Mutating a nanobody against a Uma2 family endonuclease

The starting design is a nanobody that rests all three of its CDR loops on a Uma2 family endonuclease from Eubacteriales, possibly one domain of a larger protein. The structures and the verdicts on each design all come from computation, and no affinity has been measured. Residues are numbered sequentially along each chain, not by an antibody scheme.

Target sequence: MSTAVDYKHYREEIIDGKVYYMSPSANPIHGRIIGNVYYVFKSYLKGKTCQVFTDTIDVYLDDKKEDRVIPDVSVLCNKDCFTNRGYEGVPSLVVEVLSPTSVSRDRKIKFNLYEKYGVKEYWIIDPVNKVLEQYVLIDGKYSLEGIFVKLEEYDKERINENEISEFKSSFKTSIFDELVVAVDDIFE

Starting nanobody: DVQLVESGGGVVQPGGSLRLSCVASGYSIEDMYMGWYRQAPGKEREKVAHISSYGVTNYADSAKGRFTISRDESKNTVYLQMNSLRPEDTAAYYCRAIAIFLSGIYWGQGTLVTVSS

Here is the predicted structure of the unmutated complex.
Amino acid sequence: MSTAVDYKHYREEIIDGKVYYMSPSANPIHGRIIGNVYYVFKSYLKGKTCQVFTDTIDVYLDDKKEDRVIPDVSVLCNKDCFTNRGYEGVPSLVVEVLSPTSVSRDRKIKFNLYEKYGVKEYWIIDPVNKVLEQYVLIDGKYSLEGIFVKLEEYDKERINENEISEFKSSFKTSIFDELVVAVDDIFE
Amino acid sequence: DVQLVESGGGVVQPGGSLRLSCVASGYSIEDMYMGWYRQAPGKEREKVAHISSYGVTNYADSAKGRFTISRDESKNTVYLQMNSLRPEDTAAYYCRAIAIFLSGIYWGQGTLVTVSS
């Protein structure tokens, strides 16, 4: 009937005490975008107190260890939250790069989780359509601050140049006043 | 292939209401960033309202407090409820989608809204 899946090599996340197995990404574009995002923050954060990590760090959002995530990229700004097992606290900014196997239910669960714990900024990146959605926490709720699209040459032919702000070439985070993020640098 | 079909436009008097519908096919709206745009004759197409695949809404200043974007996943449909309509709301209204993991931006053919005394 159904074939059991061997999850030994999957990333394990725990959300509301339930285990979620995140499939490994085989897509090189997924990993390249993670690396590009990491580089943008790492370059900016040199000599500063916040640190940026890729998916090599566990983030424990609650004291009961019922909400543990492994974000694709996280900006972690409280030095007292680093332990020998990961980061025990709420990241300032989280980035998730979608994979083709992402299901909308699991994405909604993750979105609500970061909102609930007060992650101040959340980026959701579609590597295929080259879209970055920037959510900023305002009064406990995510506001869609921006949507940024890297246009390919053939897309430019299909899109009226009078169309709006999601075609901006750069933007700022809500957490770093001096960092300007170029859309092309994310999708390089 | 993604297709978007708008409906619900018409002629109304100032202060009236209309509800626009955009039925999507070929892809689930649960995986789409969707919005309404409008273009008055001789003017640039402009944002009216957006709704993300996560249900987060964003409105142009001209629409805030009067228009509400919503969706019904079971009907694969996005709505724009327009209240307190003004003559300056007269335009062709277009549904737009960006579908997660599909290249490109998809537009409907538009539906005309005329607000006249």

CDR1 faces a target helix carrying Ser104, Arg107 and Lys108. CDR2 lies between that helix and the strands bearing Ile124, Tyr135 and Leu144. CDR3 runs along the target's loops at Leu98 to Pro100 and Pro127 to Asn129. Each step mutates the nanobody and is compared with the baseline, the best design up to that point.

The first step combines I100A and G104R in CDR3, where Ile100 packs against the target's Leu98 and the Gly104 backbone hydrogen-bonds to its Asn129. The variant comes out behind in the prediction. It cannot be placed reliably, and although lost nonpolar surface is a plausible cause, the two mutations cannot be separated.

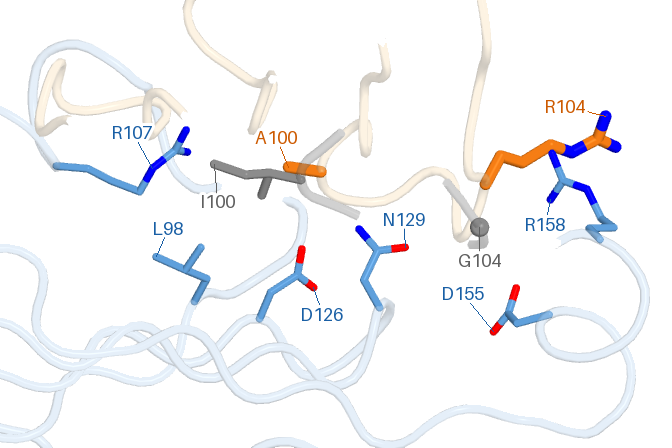
I100A and G104R near the target's Leu98 and Asn129, with old side chains gray, new ones orange and target residues blue. Throughout, dashed lines are the polar contacts of just the one model drawn; a bond that most other predictions lack is treated as absent in the text.

G104R next appears with Y54E. The binder's Tyr54 hydrogen-bonds to the target's Arg107 and packs against Arg107, Lys108, Phe111, Ile124 and Tyr135. Predicted affinity is about unchanged. Glu54 keeps most of that packing and forms a salt bridge with Arg107, while Arg104 only grazes Asn129 and the binder's Glu73 loses its salt bridge to Lys108. Gains and losses may cancel, and the starting design remains the baseline.

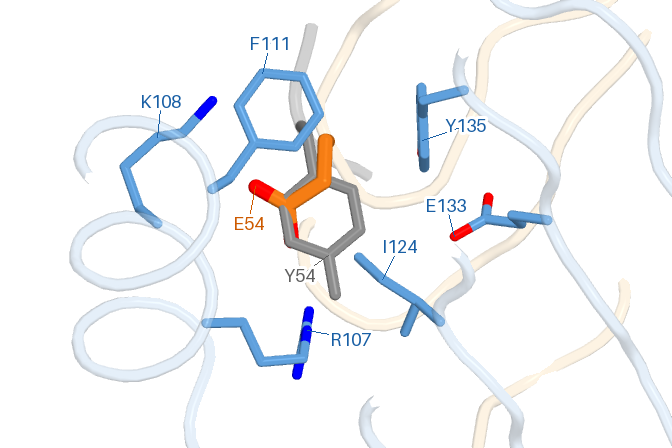
Y54E among the target's Arg107, Lys108, Phe111 and Tyr135.

Y54G removes the same well-surrounded side chain altogether. The modelled interaction gets much weaker, and no dependable pose emerges. Glycine offers neither packing nor a side-chain partner for Arg107, which probably explains the loss.

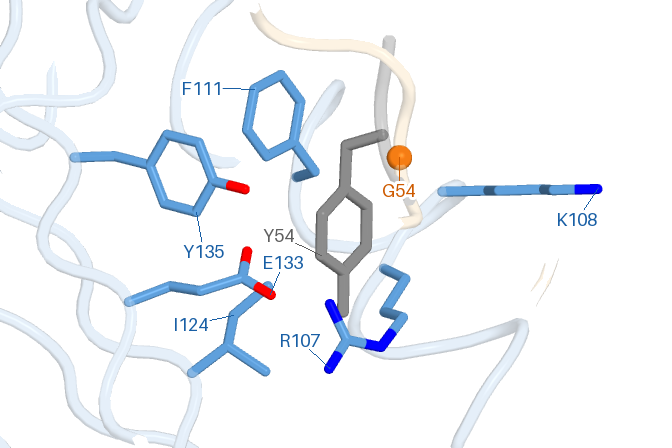
Y54G with the target's Arg107, Phe111, Ile124 and Tyr135.

The following step pairs F101R with G104F, again replacing the glycine beside Asn129. The binder's Phe101 lies against the target's Leu98, Ser99, Pro100, Pro127 and Val128, and its backbone hydrogen-bonds to Asp126. This design is expected to be a far weaker binder, and its position is uncertain. A charge in that largely nonpolar patch could be costly, though the new ring at 104 may also contribute.

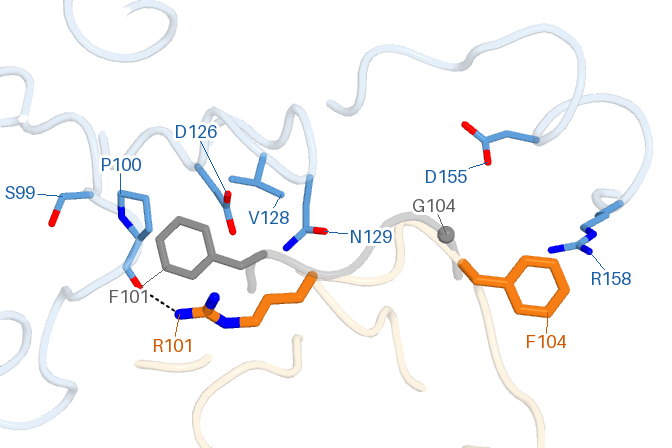
F101R and G104F near the target's Pro100, Val128 and Asn129.

In CDR2, N58F replaces an asparagine that hydrogen-bonds to the backbone of the target's Leu144. Predicted affinity decreases. With no trustworthy pose to inspect, one can only suggest that the rigid ring fits too poorly to repay the lost bond.

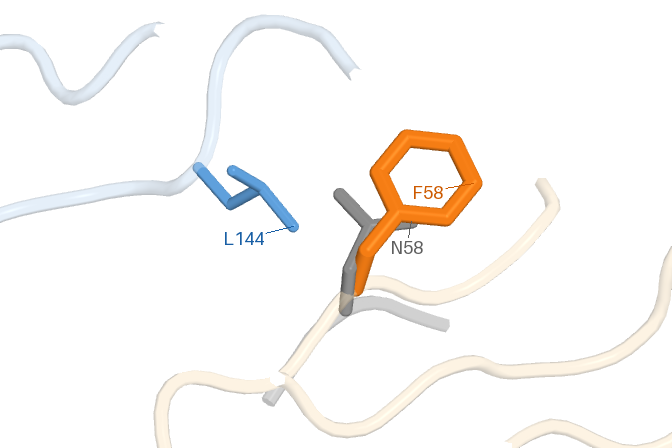
N58F beside the target's Leu144.

E30D shortens a glutamate that hydrogen-bonds to the target's Ser104, and G104S accompanies it, at the binder glycine that bonds to Asn129. The pair comes out behind in the prediction, without a settled binding mode. Shorter reach at 30 or an altered CDR3 backbone could be responsible.

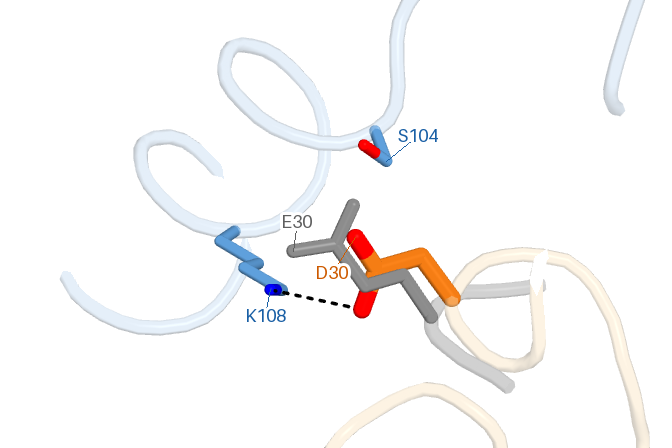
E30D near the target's Ser104 and Lys108.

Y54R changes the tyrosine against Arg107 and Phe111, while Y106W changes a CDR3 residue with no lasting target contact. The modelled interaction gets weaker, and the pose is unresolved. Arginine at 54 would face the positive Arg107 and Lys108, so repulsion is plausible, although the tryptophan is not tested alone.

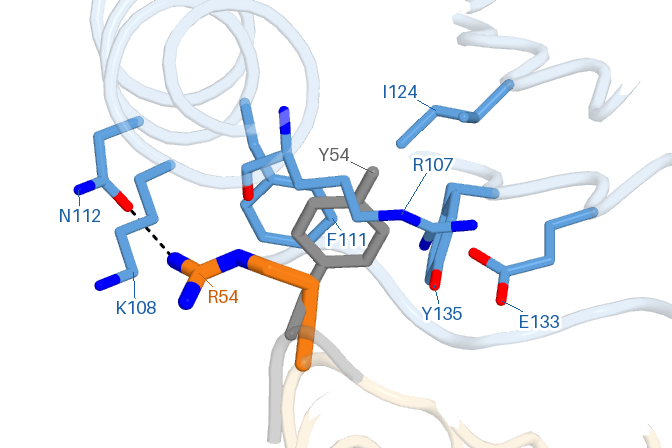
Y54R near the target's Arg107, Lys108 and Phe111.

D31K reverses the charge of a CDR1 aspartate that forms a salt bridge with the target's Arg107. A weaker binder is expected. The model finds no convincing placement, presumably because an attraction has become a repulsion.

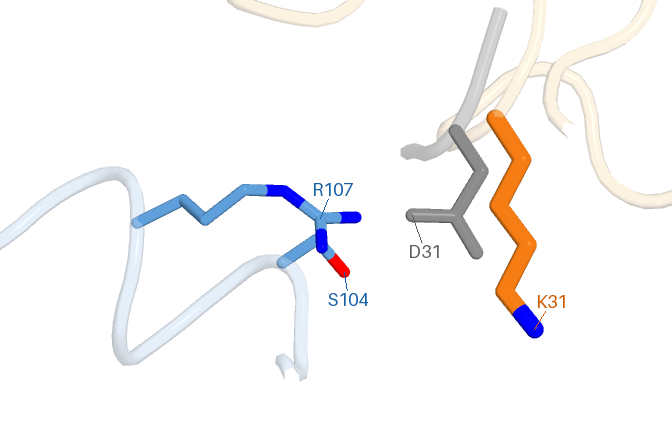
D31K beside the target's Ser104 and Arg107.

Y33K and F101L then replace two aromatic residues, one resting on the target's Ile147 and the other on the patch around Leu98. Predicted affinity decreases sharply, and the complex has no well-defined arrangement. Lysine may be a poor substitute for the packing ring at 33, but this step alone cannot apportion the loss.

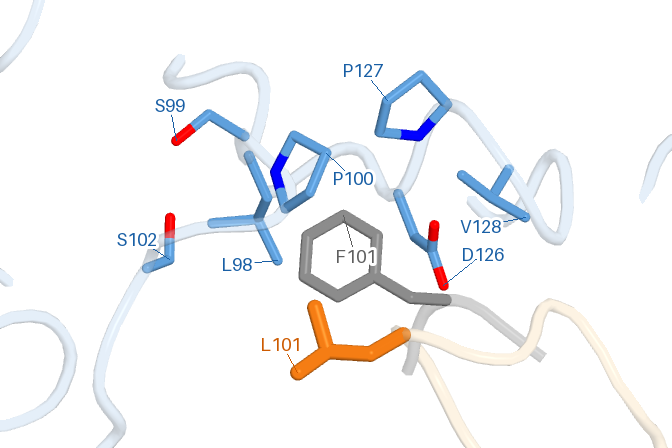
F101L near the target's Leu98, Pro100 and Val128, with the variant laid onto the earlier design's pose.

L102M alters a CDR3 residue whose backbone hydrogen-bonds to the target's Asn129. The prediction stays level, so the mutation is not kept. Methionine preserves the bond, as might be expected of a main-chain contact, though the binder's Ile105 loses its packing on Ile159.

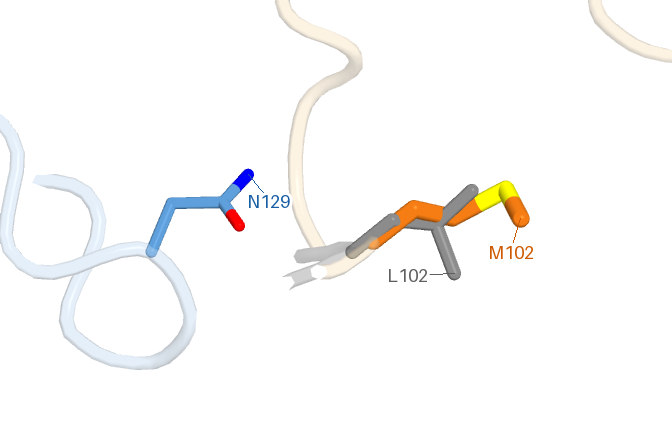
L102M beside the target's Asn129.

V56F enlarges a CDR2 valine that sits against the target's Phe111, Tyr135, Ser143 and Leu144. The design comes out behind in the prediction and cannot be positioned with confidence. Valine is already closely surrounded, so a ring probably crowds the site.

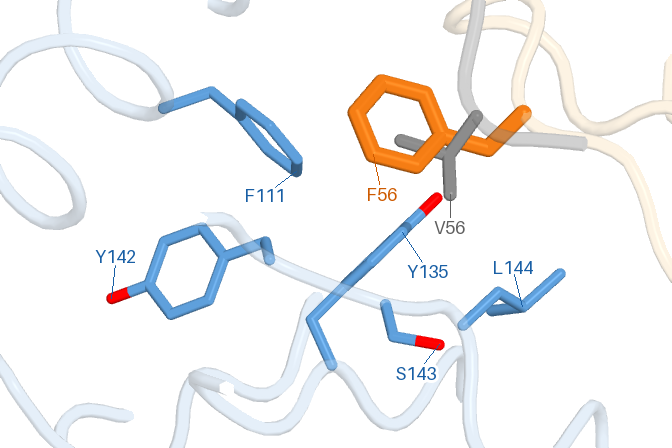
V56F among the target's Phe111, Tyr135, Ser143 and Leu144.

S103K lengthens a CDR3 serine that only brushes the target's Asn129. The modelled interaction gets stronger. Lys103 forms a salt bridge with the target's Asp155, beyond serine's reach, and this likely outweighs the loss of packing between the binder's Ile105 and Ile159. The variant becomes the baseline.

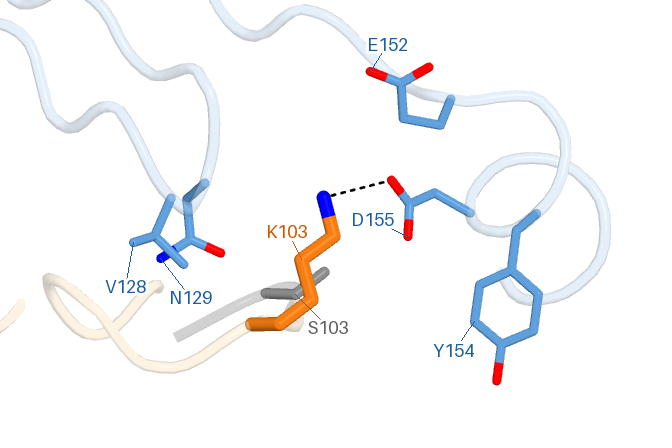
S103K near the target's Asn129, Glu152 and Asp155.

On this background F101L, at the Leu98 patch, is joined by L102R, at a backbone bond to Asn129. Predicted affinity increases, and both mutations are carried forward. Leu101 keeps the bond to Asp126 and the packing on all but Pro100, Arg102 keeps the bond to Asn129, and the binder's Ile100 leaves Leu98. These contacts do not explain the gain. Leucine is evidently acceptable here, which points toward Y33K in the earlier pairing, though the background differs.

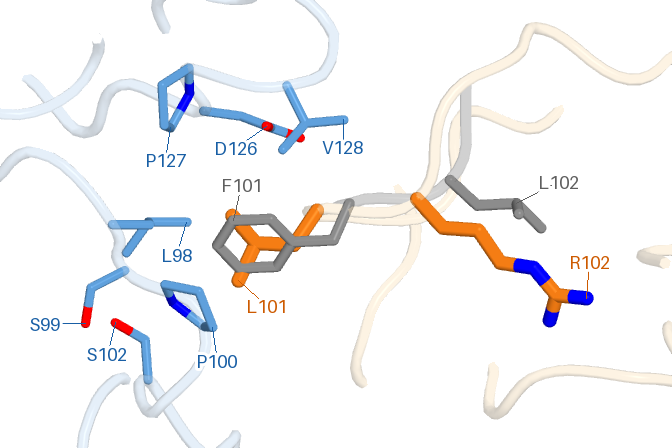
F101L and L102R near the target's Leu98, Asp126 and Val128.

N58L returns to the asparagine that bonds to the backbone of the target's Leu144. This variant comes out ahead in the prediction and becomes the baseline. Leu58 packs against Leu144, suggesting that a moderate aliphatic side chain fits where phenylalanine does not. Other contacts shift too: the binder's Ile100 meets Arg107, its Ile98 leaves Val131, and its Tyr37 and Arg96 lose polar bonds to Glu166, which now lies near the binder's like-charged Glu46.

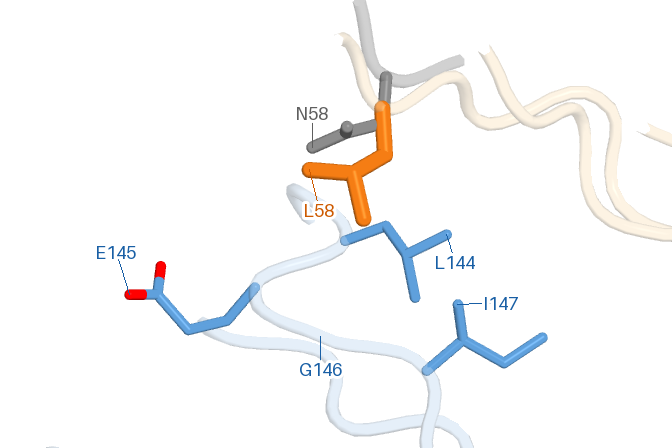
N58L beside the target's Leu144, Glu145 and Ile147.

L58K and L101G replace two leucines, the first against the target's Leu144 and the second against Leu98, Ser99 and Pro127. The result is expected to be a much weaker binder. Lys58 hydrogen-bonds to the backbone of Glu145, and Gly101 makes only glancing contact with Asp126, Val128 and Asn129. Nonpolar packing is lost at both sites, and either loss could dominate.

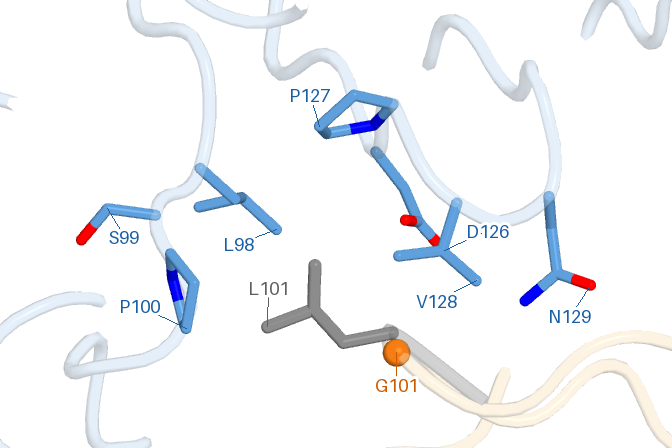
L101G near the target's Leu98, Asp126 and Pro127.

L101V puts a smaller, branched side chain in place of the leucine on that Leu98 patch. The modelled interaction holds about steady, and the baseline stands. Val101 packs against the target's Leu98 and Pro100 and retains the backbone bond to Asp126, which appears to be enough.

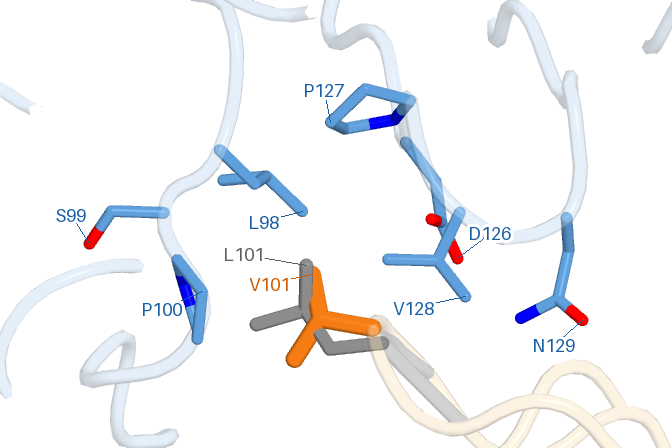
L101V near the target's Leu98, Pro100 and Asp126.

L101I changes the same leucine, together with I105L at an isoleucine that in this baseline touches the target's Asp155 and Ile159. Predicted affinity barely moves, and neither mutation is kept. Ile101 retains leucine's contacts and adds Val128, while Leu105 has no persistent contact. Either both changes matter little or they offset each other.

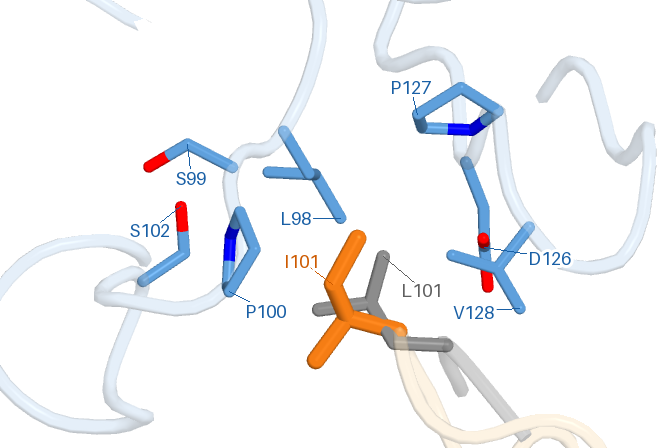
L101I near the target's Leu98, Pro127 and Val128.

The best design overall carries N58L, F101L, L102R and S103K. It has a confidently modelled interface and comes out far ahead of the starting design in the prediction.

Final nanobody: DVQLVESGGGVVQPGGSLRLSCVASGYSIEDMYMGWYRQAPGKEREKVAHISSYGVTLYADSAKGRFTISRDESKNTVYLQMNSLRPEDTAAYYCRAIAILRKGIYWGQGTLVTVSS

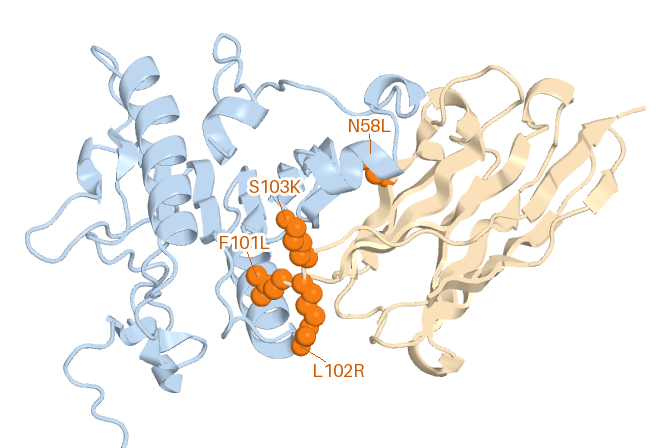
The final complex, with the target pale blue, the binder pale orange and side chains that differ from the start as orange spheres.

Facing the target's Arg107 and Lys108, the predictions favor acidic CDR1 residues, most clearly Asp31, and disfavor lysine at 31. Binder position 54 appears to need a side chain that both packs and partners Arg107: tyrosine serves, as does glutamate in one paired step, whereas variants with glycine or arginine fall behind. Along the strands, the predictions favor compact valine at 56 and leucine at 58 over phenylalanine at either, with Tyr33 retained.

In CDR3, they favor a nonpolar side chain at 101, where phenylalanine, leucine, valine and isoleucine are all accommodated, while variants containing arginine or glycine there fare badly alongside other mutations. Position 102 bonds through its backbone and accepts several side chains. The designs the predictions favor most keep the main-chain bonds to the target's Asp126 and Asn129 and add a lysine at 103 that reaches Asp155.